Reading the Interface of a Minibinder for a Phosphopantetheine-Binding Protein

The surface this binder covers on its target, a phosphopantetheine-binding protein, is mostly helical, with hydrophobic side chains lying among polar and charged ones. The binder, 76 residues long, meets it with a helix and neighbouring strands.

The target sequence is MNEQAFANELAKLLEVTVDQLHVDAALGHFDNWDSLTQISVLALVRDQYQRTLSNDVFDKIATYGELLASINEAGSEGKRK

The starting binder is SPENEIRARVELAFFERDGRPIARITITVSRGRRARTMTIEVDMRDDGAVPVSELVIAAHNRYRSFQREAERELAQ

Co-folded model of the target and the binder:
């Protein structure tokens, strides 16, 4: 997946600058990190990056880097064919 | 103070209506006992006309507009 493009889109949803999305950034510290942003991320990843994240993924991660890892892991589980 | 704190809560439900998968997003903005609520339903079926992500992001933007208006109204 194109990490820069994803970071730009996530920053728009969170209403922050892309500079704030470093690998250790705690997603829960952003005011807009709520269920609406989370469903927007699921839809974005599914339709634009061809990967399906489980709704419970956001219970398991805390940082932007962990979110990226989950997206990449979903591609592996989706069989790379 | 806690009673003067404005809070926003987003709740999400998935269900089916007439064979169509629907996401229902309920947005509540409150201050103490006062609250304003909006519900948005998004058709999650991708039938090729509009990607589902475009529909979800339009709902997201509408929620943020609603939230800001509700916060202004509740701040008085």
């Amino acid at each position: 997946m194109n990490e820069q493009a994803f970071a730009n889109e996530l920053a728009k949803l969170l209403e922050v600058t892309v500079d704030q999305l470093h690998v250790d950034a705690a997603l829960g510290h952003f005011d807009n990190w709520d269920s609406l942003t989370q469903i927007s991320v699921l839809a974005l990843v599914r339709d634009q990056y061809q990967r399906t994240l489980s709704n419970d993924v956001f219970d398991k991660i805390a940082t932007y880097g962990e979110l990226l890892a989950s997206i990449n892991e979903a591609g592996s589980e989706g069989k790379r064919k | 103070s806690p009673e003067n704190e404005i809070r926003a809560r987003v709740e999400l439900a998935f269900f089916e209506r007439d064979g169509r998968p629907i996401a229902r997003i309920t947005i509540t903005v409150s201050r103490g006992r006062r609250a304003r609520t909006m519900t948005i339903e998004v058709d999650m079926r991708d039938d090729g006309a509009v990607p589902v992500s475009e529909l979800v992001i339009a709902a997201h933007n509408r929620y943020r507009s609603f939230q800001r208006e509700a916060e202004r109204e509740l701040a008085q």

Every structure and binding effect described here is computed, not measured. Each step tests a mutation in the baseline, the best design so far.

Before F14T goes on an order sheet, does it hurt binding? Yes, predicted binding suffers. The binder's Phe14, on the first strand, has no steady target contact at this stage, yet with threonine the complex cannot be placed reliably. The contacts do not explain why.

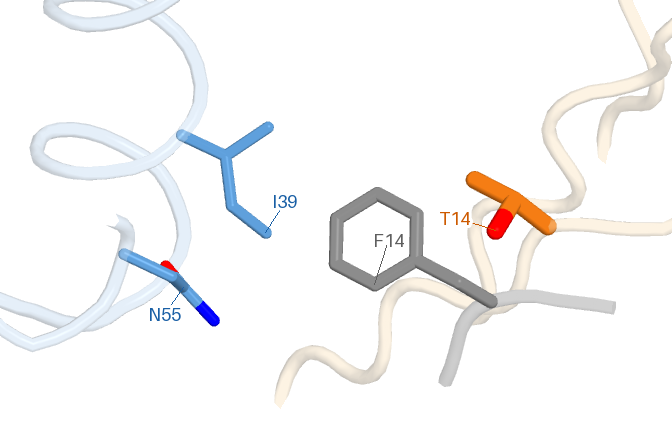
F14T near target Ile39 and Asn55, with the old side chain gray, the new one orange and target residues blue. In every panel, a dashed line is a polar contact in that particular model; the discussion ignores those that don't recur across predictions.

Does P51K weaken or strengthen the association? It is predicted to weaken it. The binder's loop residue Pro51 also lacks a lasting contact, and lysine leaves the binding arrangement uncertain. Proline's rigidity may help shape the loop leading into the helix.

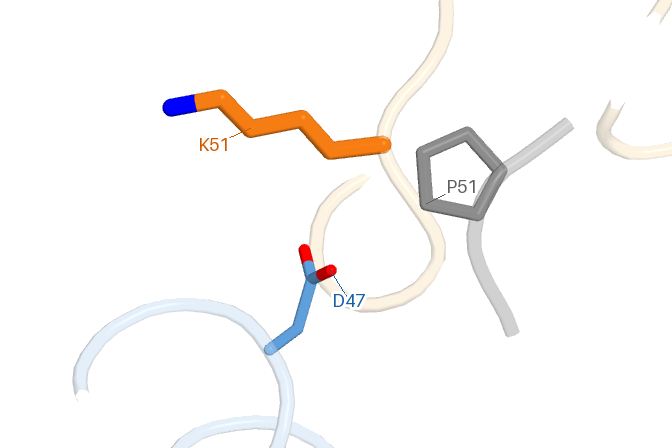
P51K near target Asp47.

Does R68F improve affinity? No, computed affinity is about steady, and Arg68 stays. This binder helix residue loses its salt bridge to target Glu15, and phenylalanine finds no steady partner. The binder shifts, loosening His60's hold while its Leu12 and Val52 reach target Ala43 and its Phe14 reaches target Thr52, which may compensate.

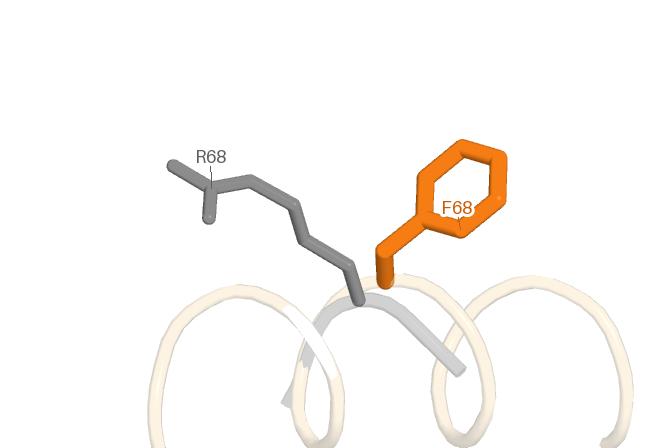
R68F, with no target residue near enough to draw.

After V56I, does the binder attach better than before? Yes, it is predicted to attach better, and the mutation enters the baseline. On the binder's helix, Val56 rests against target Ile39 and Ser40, whereas isoleucine lies against Ala43 and Leu44. The binder's Ile25 now meets target Ile39 too. The extra carbon plausibly gives a better fit to this hydrophobic stretch.

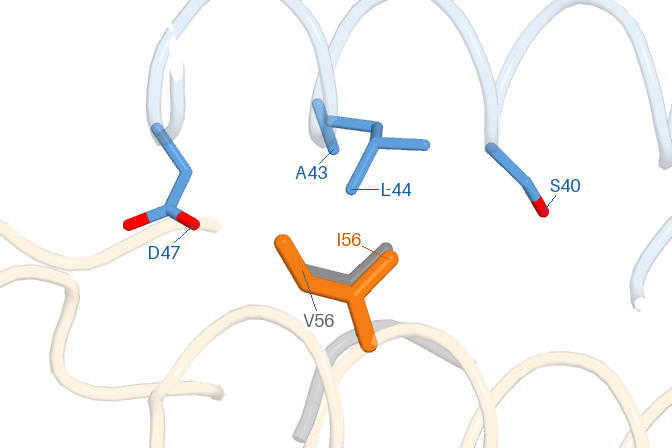
V56I among target Ser40, Ala43, Leu44 and Asp47.

Where does F14V stand relative to the baseline? Far behind in predicted binding. In the updated baseline, the binder's Phe14 lies against target Ala43 and Arg46. Valine yields no dependable model of the complex, perhaps because it is too short to cover that surface.

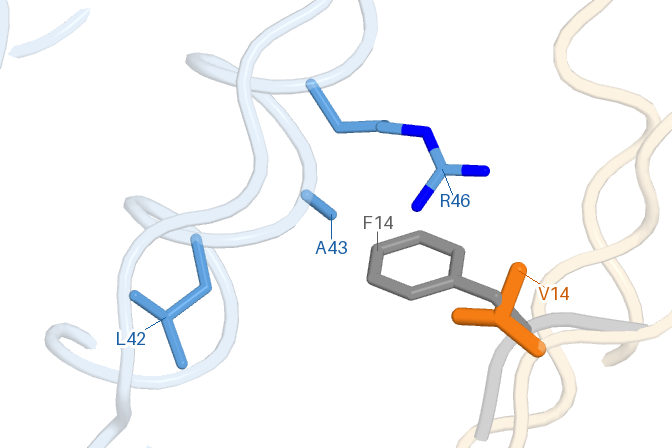
F14V laid onto the baseline's pose, near target Leu42, Ala43 and Arg46.

Is binding lost with R64F? Yes, predicted binding declines sharply. From the binder's helix, Arg64 forms a salt bridge with target Asp34, hydrogen-bonds to Thr37 and leans on Leu36. Phenylalanine keeps none of this, and the binder moves, drawing its Ile56 away from target Ala43 and its Met44 and Val52 away from Asp47.

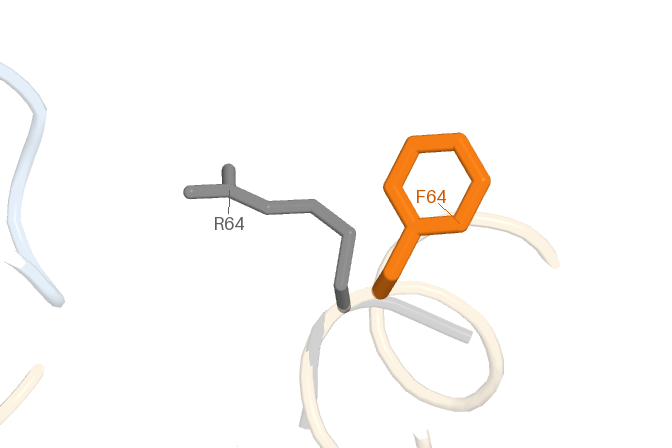
R64F, with no target residue near enough to draw.

Would Y63E hurt binding? Yes, the prediction worsens greatly. Tyr63, on the binder's helix, sits against target Leu36, which glutamate hardly reaches. A charged carboxylate is probably a poor cover for that oily side chain.

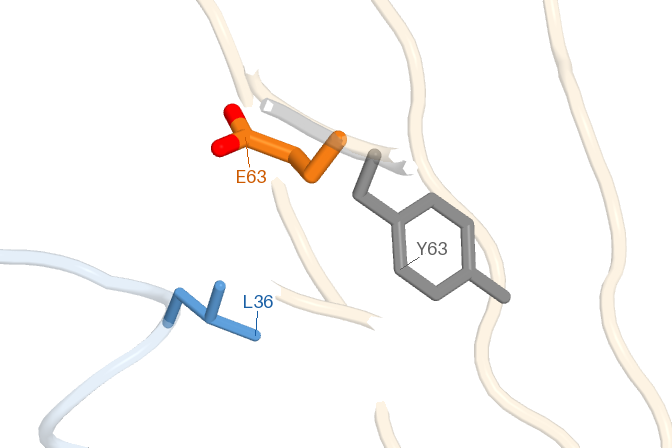
Y63E beside target Leu36.

Does H60I weaken or strengthen the association? It weakens the modelled association severely. The binder's His60 nestles among target Leu13, Leu36, Thr37 and Ser40, hydrogen-bonding to Ser40 and the backbone of Leu13. Isoleucine cannot make those bonds, a likely reason why no convincing complex emerges.

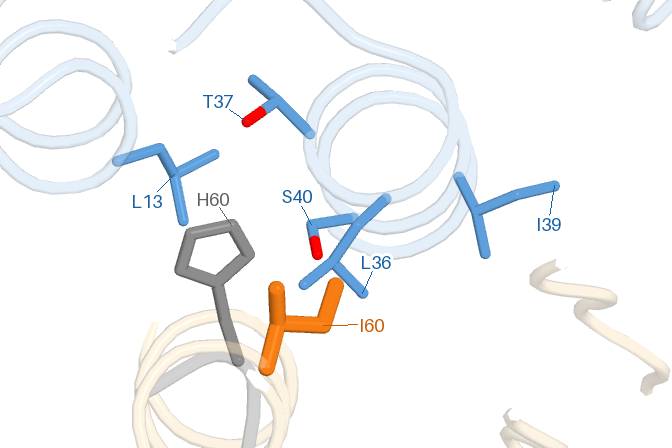
H60I laid onto the baseline's pose, among target Leu13, Leu36, Thr37, Ile39 and Ser40.

Does L12M improve affinity? No, predicted affinity drops steeply. Leu12, on the binder's first strand, meets target Ile39 and Leu42; methionine keeps both and adds Ala43. The contacts do not account for the drop, though leucine's branched, less flexible shape may fit better.

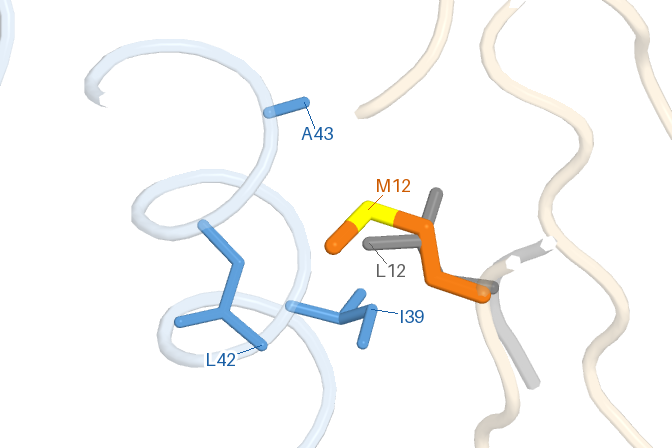
L12M beside target Ile39, Leu42 and Ala43.

After R64Q, does the binder attach better? No, it is expected to attach about as before, so Arg64 remains. Glutamine gives up the links to target Asp34, Leu36 and Thr37. The binder shifts, its Leu12 gaining target Ala43 and a backbone hydrogen bond to Asn55, and its Val50 gaining Arg46, while other packing is lost. R64F causes similar changes and fares far worse, so contacts alone do not separate them.

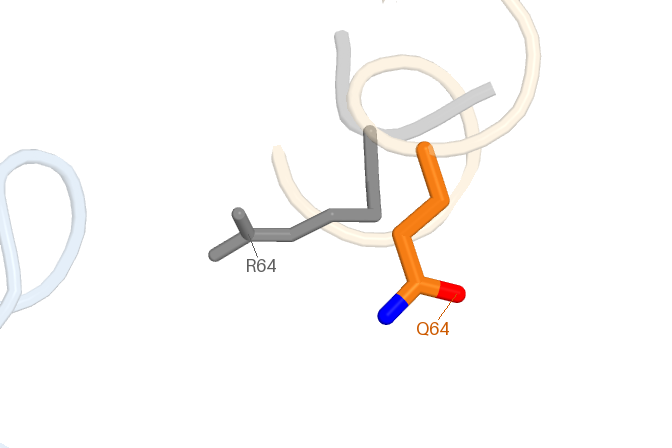
R64Q, with no target residue near enough to draw.

Where does F14L stand against the baseline? Far behind, by prediction. Leucine replaces the binder's ring against target Ala43 and Arg46, and the docking becomes uncertain. Together with the threonine and valine results, this suggests that the broad aromatic shape matters, whether to the interface or to the binder's own fold.

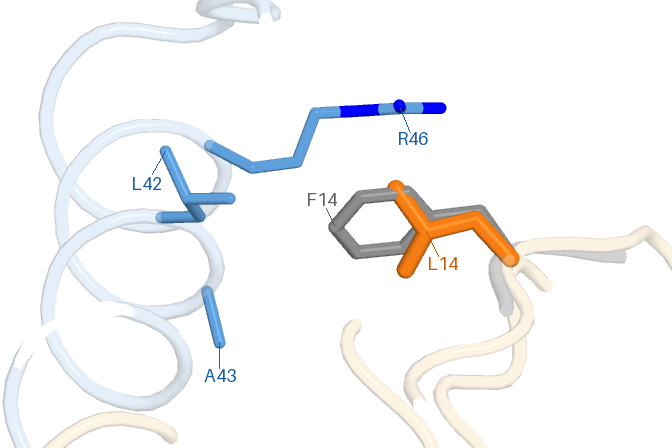
F14L laid onto the baseline's pose, near target Leu42, Ala43 and Arg46.

Is binding lost with R64M? Yes, computed binding declines heavily, with no trustworthy placement on the target. Methionine is long and flexible like arginine, but lacks the polar tip that engages target Asp34 and Thr37. Length alone seems insufficient.

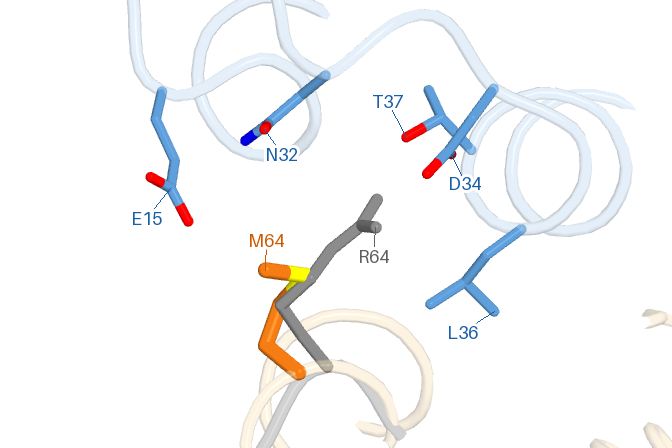
R64M laid onto the baseline's pose, near target Glu15, Asn32, Asp34, Leu36 and Thr37.

Before ordering I25R, should we expect it to hurt binding? No, it is predicted to help, and it joins the baseline. On the binder's second strand, arginine preserves isoleucine's contact with target Ile39 and adds a hydrogen bond to Ser40. Its hydrocarbon stem and polar tip appear to suit these unlike neighbours.

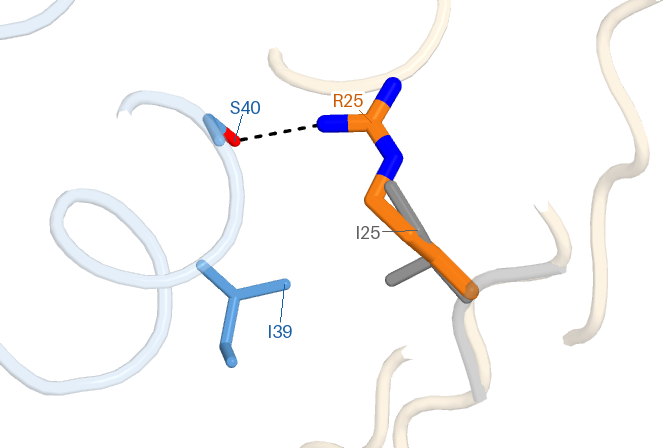
I25R beside target Ile39 and Ser40.

Does R25D weaken or strengthen the association? It weakens the computed association. Aspartate only grazes target Ile39 and loses the bond to Ser40, while the binder's Ile57 parts from target Glu9 and Lys12. The short acidic side chain probably cannot do either of arginine's jobs.

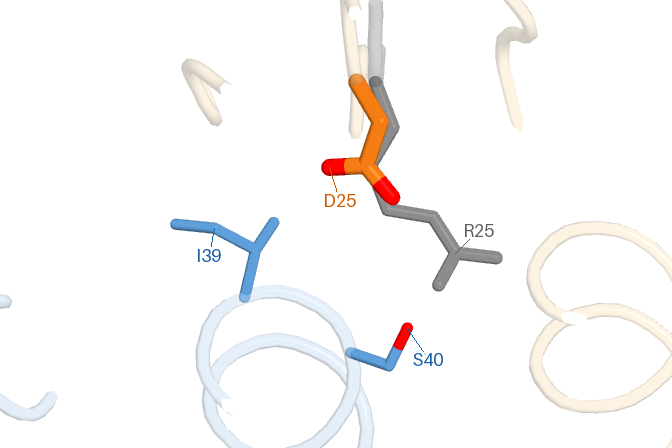
R25D beside target Ile39 and Ser40.

Does R64Y improve affinity? No, modelled affinity falls a long way. Tyrosine still touches target Leu36 but loses the bonds to Asp34 and Thr37. Since only glutamine holds level with arginine, this binder position seems to prefer a flexible, polar side chain to an aromatic or oily one.

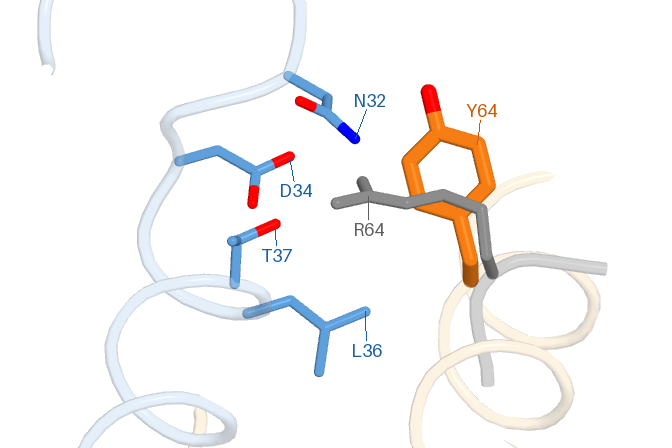
R64Y near target Asn32, Asp34, Leu36 and Thr37.

After Y63L, does the binder attach better? Yes, it is predicted to attach far better, and this becomes the baseline. Tyrosine and leucine both lie against target Leu36, so the gain comes without a new partner. A compact, wholly nonpolar side chain may fit more snugly, which also agrees with glutamate's poor showing.

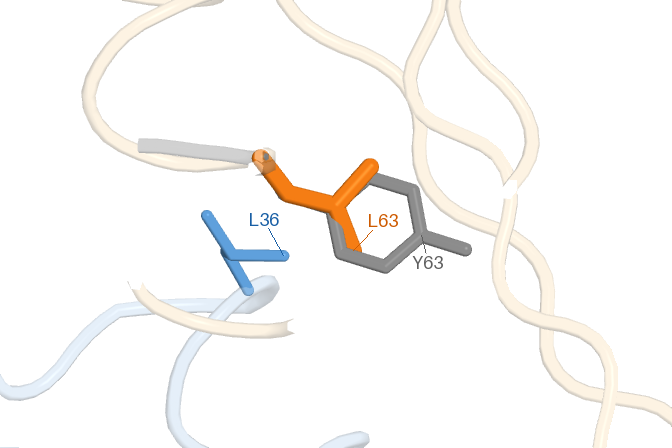
Y63L beside target Leu36.

Where does L12D stand relative to the baseline? Behind it in predicted binding. Aspartate keeps target Ile39 but loses Leu42, putting a charge beside a hydrophobic patch. The binder's Arg25 also loses its bond to target Ser40 and approaches the like-charged Arg46. New contacts from binder Ser53 to target Glu9 and Gln48 apparently do not make up for this.

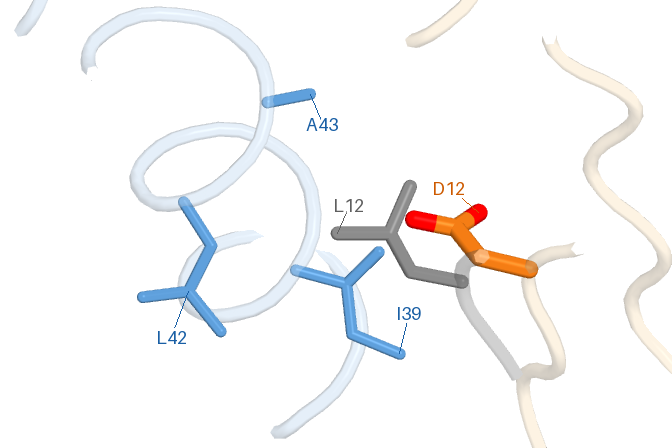
L12D near target Ile39, Leu42 and Ala43.

The best design carries V56I, I25R and Y63L. It is predicted to bind far better than the start, with a confidently modelled interface.

Its sequence is SPENEIRARVELAFFERDGRPIARRTITVSRGRRARTMTIEVDMRDDGAVPVSELIIAAHNRLRSFQREAERELAQ

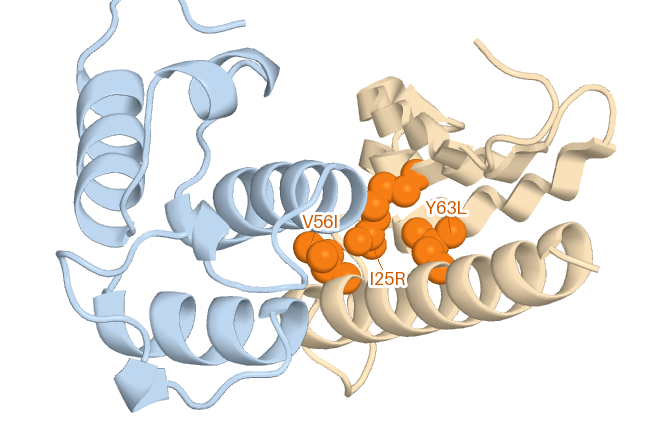
The final complex, with the target pale blue, the binder pale orange and the side chains that differ from the start as orange spheres.

The predictions favor well-fitted hydrophobic cover along the target's helix: binder Leu63 against Leu36, Leu12 against Ile39 and Leu42, Ile56 against Ala43 and Leu44, and the ring of Phe14 against Ala43 and Arg46. They favor hydrogen-bonding side chains where that surface turns polar, with binder His60 and Arg25 both engaging target Ser40. Binder Arg64 suits target Asp34 and Thr37, although glutamine does about as well in a shifted pose, and the salt bridge from binder Arg68 to target Glu15 appears dispensable.

In the binder, the predictions argue against acidic residues at 12, 25 and 63, methionine at 12, smaller side chains at 14, isoleucine at 60, aromatic or oily residues at 64, and lysine in place of Pro51.